Fitting a minibinder to a Solobacterium helix-turn-helix regulator

A tyrosine stands out from one helix of the target, a helix-turn-helix transcriptional regulator from Solobacterium, offering both an aromatic ring and a hydroxyl group. Nonpolar side chains lie beside it, and charged ones border the patch. A 79-residue minibinder covers this site with its second and third helices.

The target sequence, which may be a single domain of the protein: MMINENLKKICEEKDISAYHLAKITRLPISVVAKIIRDEVKNPRLDTIIKIADALDVTLDELVGRK

The starting binder: SKLDRYRRMYDKIKARAELHRGDPAIMEDADALLEFLEDILSKLEKLVEKGKEDSKRAEIIINDFKEPYAHLASLVYNN

The predicted pose of the binder on its target:
């Protein structure tokens, strides 16, 4: 499961920077940076939901089930 | 070139951020912001290599540099 790769791909497709993602999700910028660097092996479910909602994608798209 | 200007801006603010290295409350966010800026520069460099420095994609990437740069500047110059 490659959340960081899917996250980067979705952000590029939607023209949303990592900095902007942190702002709209209200996540700490350090948390967003760690997820992108694949430094968070098991992100909290509430974190994943916030990201998916902010990007307007399904959880399956974000976590790579489709 | 625009790439050279943004690279120099990055280099200077990175050096300023290093003055705070002993303060994890500052540096945790500063290191994340530096990473975001470096990734933006890397994307711009790839477009310049392809001759697409004047494309709409390049404009979006350059615009993406401004807010994290301002945030980092506020963090390292106001503390």
């Amino acid at each position: 499961m490659m959340i960081n790769e899917n996250l980067k791909k979705i952000c590029e497709e939607k023209d949303i920077s990592a900095y902007h993602l942190a702002k709209i999700t209200r996540l700490p910028i350090s948390v967003v940076a760690k997820i992108i660097r694949d430094e968070v092996k098991n992100p909290r479910l509430d974190t994943i939901i916030k990201i998916a909602d902010a990007l307007d994608v399904t959880l399956d798209e974000l976590v790579g089930r489709k | 070139s625009k790439l050279d200007r943004y690279r120099r801006m990055y280099d200077k603010i990175k050096a300023r951020a290093e003055l705070h290295r002993g303060d994890p409350a500052i540096m945790e966010d500063a290191d994340a912001l530096l990473e975001f800026l470096e990734d933006i520069l890397s994307k711009l460099e790839k477009l310049v290599e392809k001759g697409k420095e004047d494309s709409k994609r390049a404009e979006i990437i350059i615009n993406d540099f401004k807010e994290p740069y301002a945030h980092l500047a506020s963090l390292v110059y106001n503390n």

The tyrosine is target Y19, and both binder helices reach it. Each candidate is made from the baseline, the best design so far, and compared with it. All structures and binding effects here are predicted by a model, and experiments might show otherwise.

The first candidate combines E35D and P68V. Binder E35, on helix 2, forms a salt bridge with target R37, while P68, on helix 3, rests against target Y19. Predicted affinity is about the same, and the starting design remains the baseline. Aspartate keeps the salt bridge and valine keeps the tyrosine contact, which probably explains why so little changes.

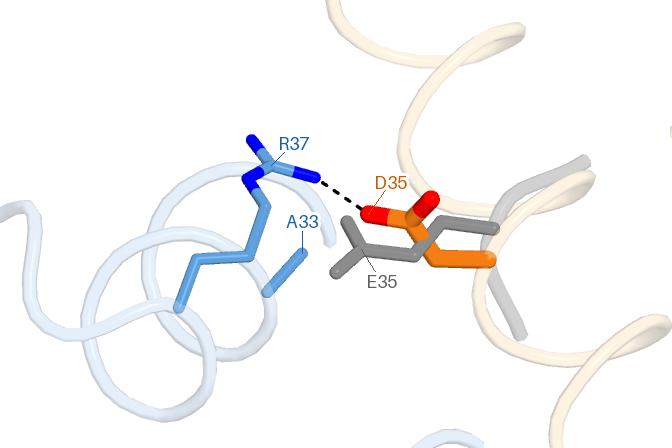
E35D beside target A33 and R37, with the old side chain in gray, the new one in orange and target residues in blue. The close-ups each come from a single predicted structure, whose polar contacts are dashed; the text follows the consensus of the predictions, so the two can differ.

L33M and E35G both fall on helix 2, where the leucine lies against target Y19 and I29 and the glutamate pairs with target R37. This candidate ranks worse. Methionine only grazes the leucine's partners, glycine gives up the salt bridge and hardly reaches the arginine, and binder D29 loses contact with target I29. The helix seems to sit more loosely, through either change or both.

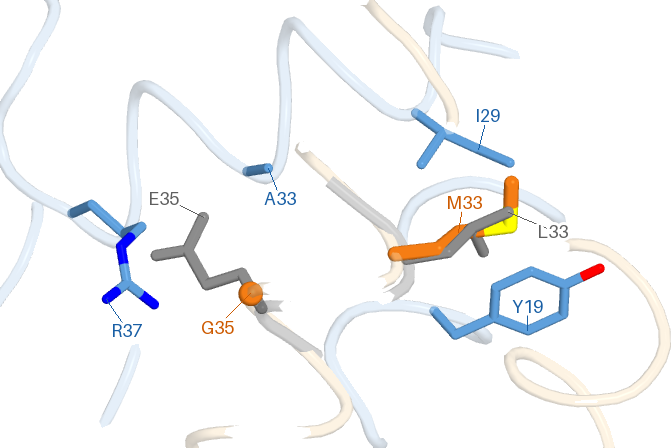
L33M and E35G with target Y19, I29, A33 and R37.

On helix 3, D64M and E67A replace two acids. Binder D64 sits against target S17, and E67 touches target Y19 while forming a salt bridge with target K23. Predicted affinity rises, and both changes enter the baseline. Methionine reaches target D15 as well as S17, and alanine stays on the tyrosine without the salt bridge. The longer side chain may fit better, and removing negative charge near target D15 may ease repulsion, but the two changes cannot be credited separately.

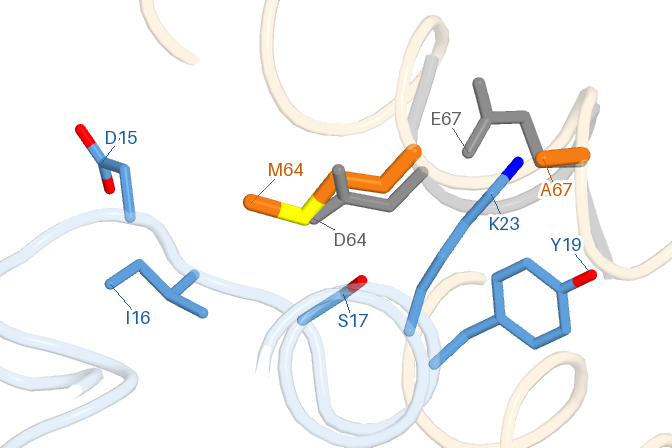
D64M and E67A with target D15, I16, S17, Y19 and K23.

F36Y and A67Y introduce two tyrosines. Binder F36, on helix 2, nestles among target A18, Y19, I29 and A33, and A67 touches that same Y19. The result is a far poorer predicted binder, which the model cannot place reliably. A hydroxyl could be costly to bury in the largely nonpolar surroundings of F36, or a large ring at position 67 could crowd the interface.

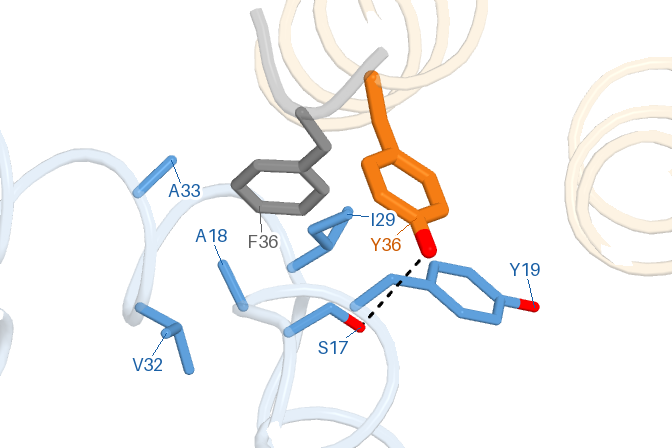
F36Y among target S17, A18, Y19, I29, V32 and A33.

E28D and A32G shorten two side chains on helix 2. Binder E28 contacts target S30 and pairs with the charge of target K34, while A32 lies against target I29. Predicted affinity falls. Aspartate loses the salt bridge and only brushes S30, and glycine makes glancing contact with target I29, A33 and R37. Lost reach is a likely cause, and glycine may also destabilize the helix.

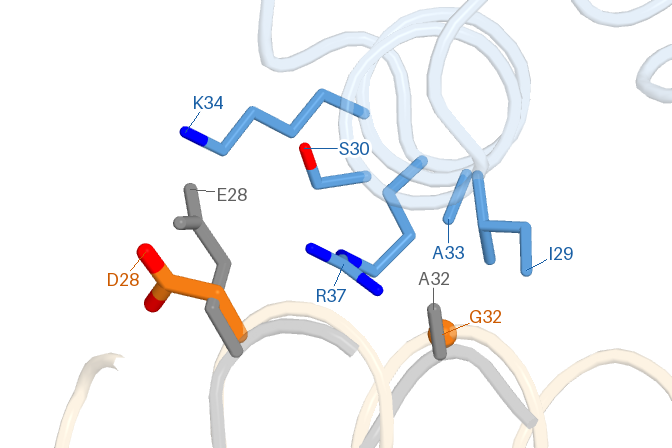
A32G and E28D with target I29, S30, A33, K34 and R37.

The next candidate pairs R57K with P68V. Binder R57, on helix 3, makes a salt bridge to target D15, and the proline meets target Y19. It ranks far worse, with no dependable bound arrangement. Since valine was tolerated earlier, suspicion falls on lysine, which keeps the charge but lacks arginine's reach and forked hydrogen-bonding end. That earlier test used a different baseline, however, so valine is not cleared.

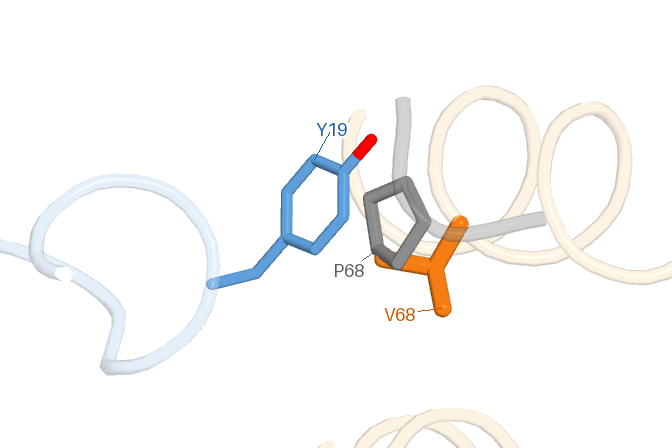
P68V next to target Y19.

P68A and H71F alter two helix 3 residues that lean on target Y19, with the histidine also hydrogen bonding to it. By the model, this candidate is much less likely to bind, and its position on the target is uncertain. Phenylalanine cannot supply that hydrogen bond, and alanine offers less surface than proline, so either could weaken the hold on the tyrosine.

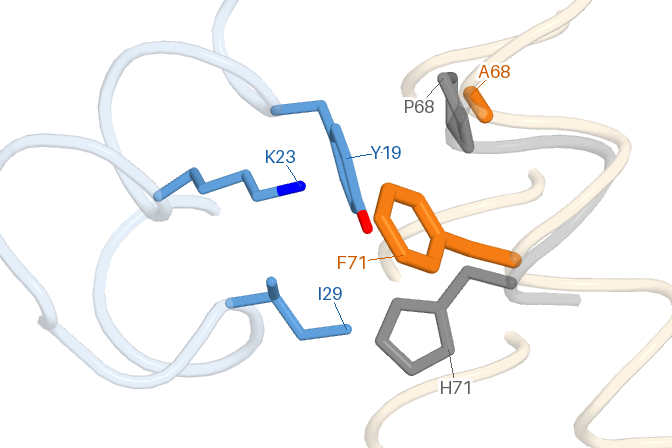
H71F and P68A, laid onto the baseline's pose, with target Y19, K23 and I29.

E35D returns alongside F36S, changing the partner of target R37 and the ring that sits among target A18, Y19, I29 and A33. Predicted affinity falls sharply, and no convincing complex emerges. Aspartate was tolerated in the first candidate, so serine is the likelier cause: it is small and polar, and would leave much of the ring's space empty.

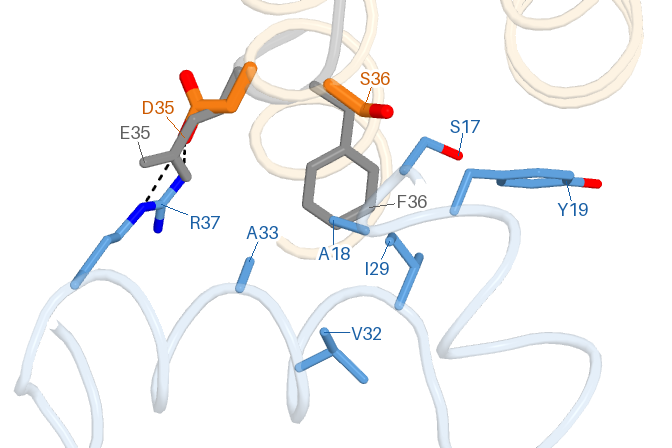
F36S and E35D with target A18, Y19, I29, A33, R37 and their neighbors.

With A32E and E35R, the binder alanine against target I29 becomes an acid, and the glutamate paired with target R37 becomes a base. The pair is predicted to impair binding severely, leaving no trustworthy contacts to read. Plausibly, glutamate is too large and polar beside the isoleucine, while the new arginine repels the target's own.

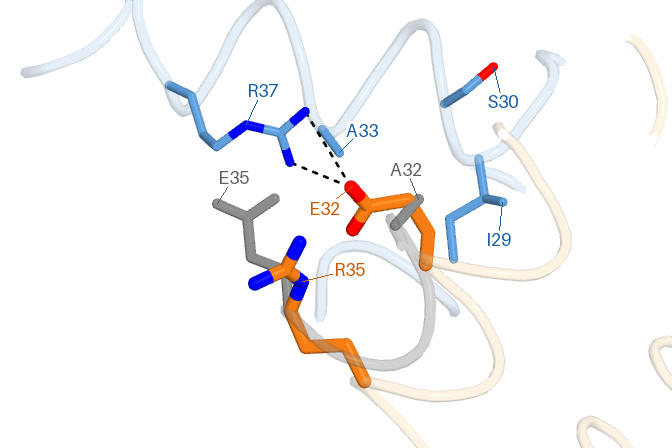
A32E and E35R facing target I29, S30, A33 and R37.

R57A and A67N replace the arginine that bridges to target D15 and the alanine beside target Y19. This candidate ranks far worse, and the model settles on no clear placement. Alanine cannot form the salt bridge, which adds to the suspicion that R57 matters, although a polar asparagine against the tyrosine ring may contribute too.

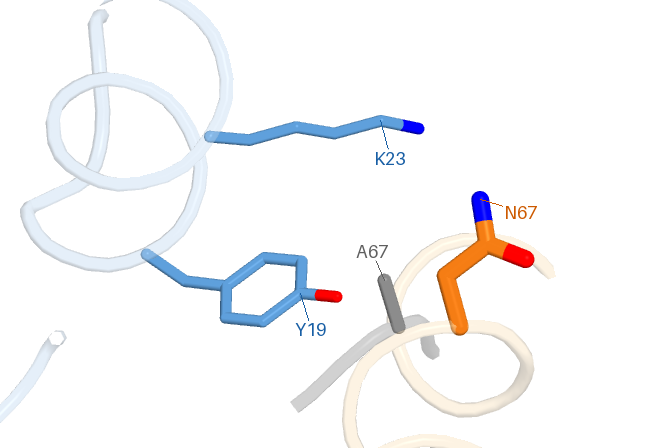
A67N near target Y19 and K23.

A67Q and P68V change adjacent binder residues, both in contact with target Y19. Predicted affinity falls a long way. Valine still meets the tyrosine, but glutamine scarcely does. Farther off, binder F36 loses target I29, and binder I60 and M64 both lose the contact with target D15 that they have in the baseline. The spread of these losses suggests that a local misfit shifts the whole binder.

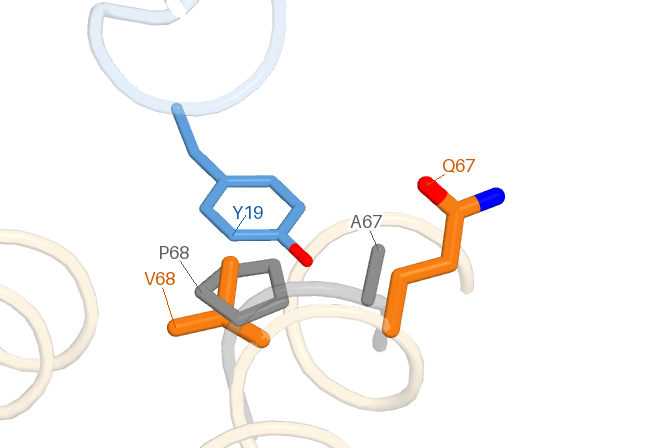
P68V and A67Q beside target Y19.

Next come D29L on helix 2 and M64N on helix 3. Binder D29 touches target I29, and M64 spans target D15 and S17. The candidate is a poorer predicted binder. Leucine keeps the isoleucine contact, asparagine retains only S17, and binder R57 gains a salt bridge to target E12. Losing methionine's reach may outweigh that gain, though the leucine's share is unknown.

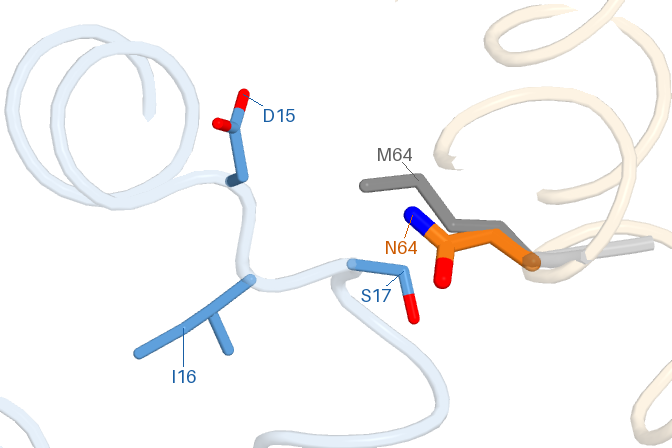
M64N with target D15, I16 and S17.

D29F and I60K replace the aspartate next to target I29 and the helix 3 isoleucine resting on target D15. The model finds binding much less likely and cannot dock the binder with any certainty. Lysine near an aspartate might look attractive, but it may not substitute for isoleucine's compact nonpolar shape, and phenylalanine may be too bulky at position 29. There are no contacts to decide between these readings.

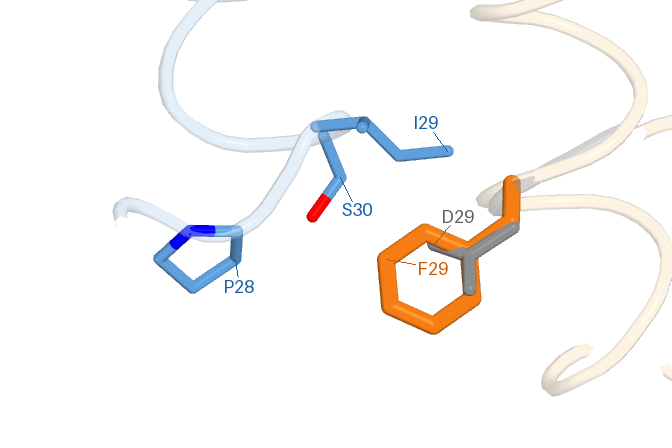
D29F, superimposed on the baseline's pose, with target P28, I29 and S30.

F36R and R57Y exchange the ring lodged beside target Y19 and I29 for an arginine, and the arginine paired with target D15 for a ring. Together they are predicted to impair binding greatly, and the complex is left unresolved. Both look chemically mismatched, since one puts a charge on a nonpolar patch and the other takes a charged partner from an acid.

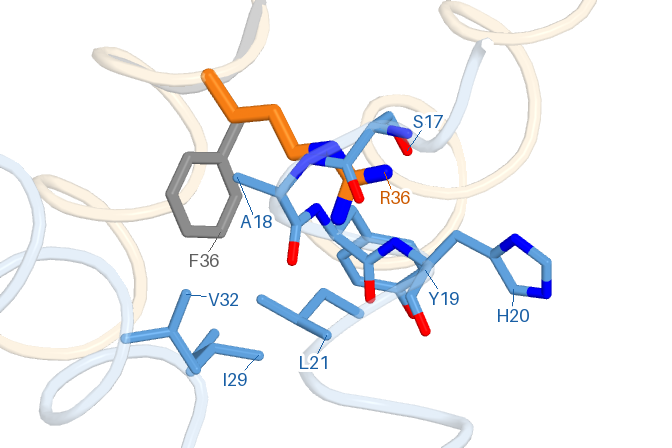
F36R, laid onto the baseline's pose, with target residues including A18, Y19, I29 and V32.

E28Q and E35Y remove two acids from helix 2. Binder E28 touches target S30 and bridges to target K34, while E35 bridges to target R37. This candidate ranks better and becomes the baseline. Glutamine hydrogen bonds to S30 while staying against it, and tyrosine lies on target I36 and R37. The new hydrogen bond and broad ring surface apparently more than repay the lost salt bridges, though neither change is tested alone.

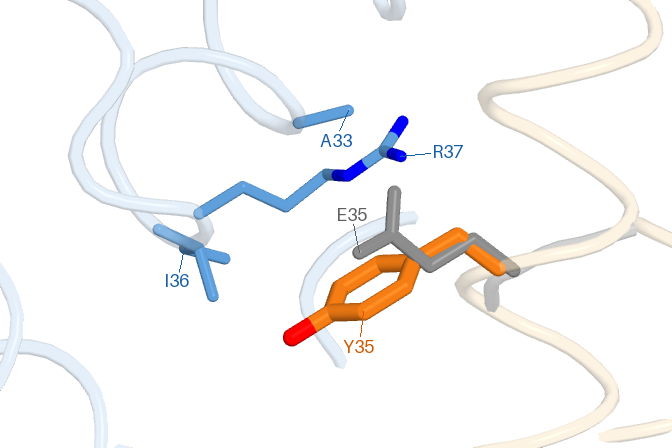
E35Y with target A33, I36 and R37.

I60M and H71Y act on helix 3, where the isoleucine meets target D15 and the histidine both touches and hydrogen bonds to target Y19. Predicted affinity falls steeply. Methionine keeps the D15 contact, but binder Y71 lies against target I29 and no longer engages Y19. Loss of the histidine's interaction is the most evident explanation, although methionine could also play a part.

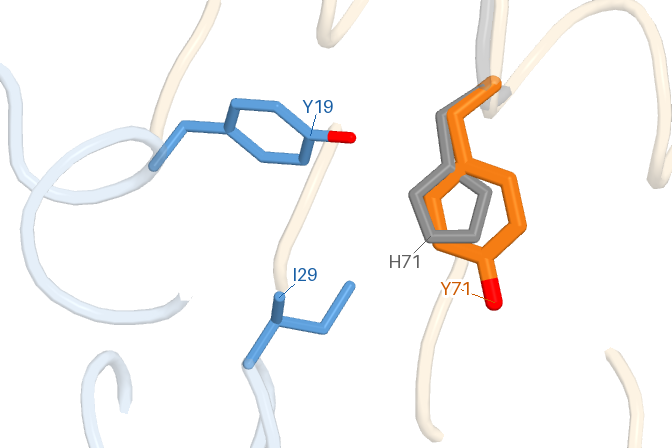
H71Y with target Y19 and I29.

L33V and Y35Q change the helix 2 leucine against target Y19 and I29 and the tyrosine on target I36 and R37. The outcome is a much poorer predicted binder with no well-defined position on the target. Valine is shorter and less suited to a helix, and glutamine lacks the ring, so both may thin the packing along this face.

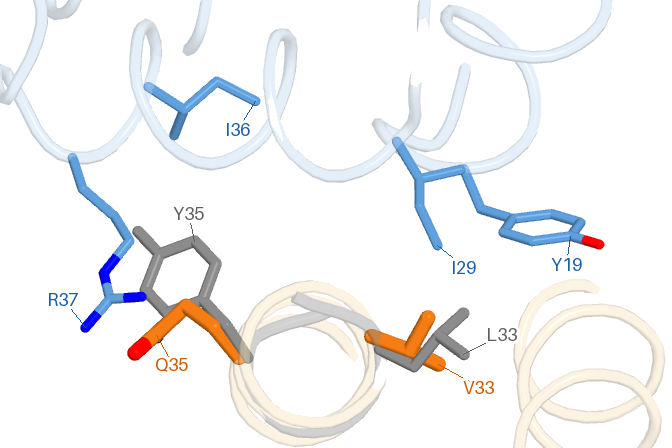
L33V and Y35Q, overlaid on the baseline's pose, with target Y19, I29, I36 and R37.

The best design overall carries E28Q, E35Y, D64M and E67A. It ranks far better than the start, and its interface is predicted with confidence.

Its sequence: SKLDRYRRMYDKIKARAELHRGDPAIMQDADALLYFLEDILSKLEKLVEKGKEDSKRAEIIINMFKAPYAHLASLVYNN

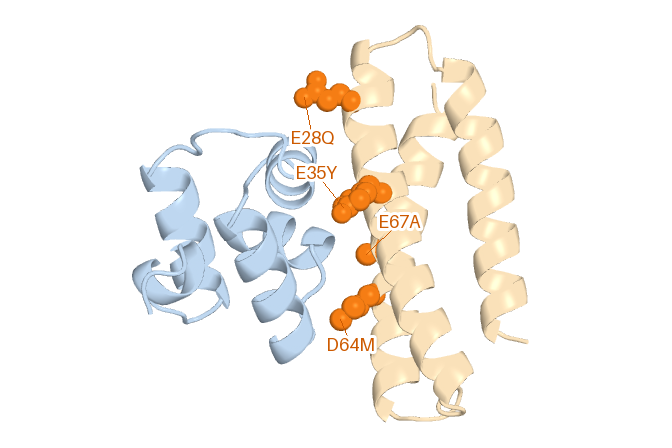
The final complex, with the target in pale blue, the binder in pale orange and the side chains changed by E28Q, E35Y, D64M and E67A as orange spheres.

The predictions favor a binder that fits closely around target Y19 and I29. On helix 2, that means phenylalanine at 36, leucine at 33 and a small alanine at 32. On helix 3, it means alanine at 67, proline at 68 and a histidine at 71 that can hydrogen bond to the tyrosine. Valine at 68 is tolerated only in the candidate built on the starting design. Because the changes all come in pairs, these preferences for single positions are inferences.

Around that center, the predictions favor neutral side chains over several of the original acids: glutamine at 28 to hydrogen bond with target S30, tyrosine at 35 to cover target I36 and R37, and methionine at 64 alongside isoleucine at 60 near target D15. Salt bridges alone are a poor guide, since both gains give some up. The one from binder R57 to target D15 appears worth keeping, as every candidate that replaces this arginine ranks far worse. The changes to avoid, by the model, are added polarity or charge at 36, glycine in helix 2, larger side chains at 32 or 67, and a ring at 71 that gives up the hydrogen bond to target Y19.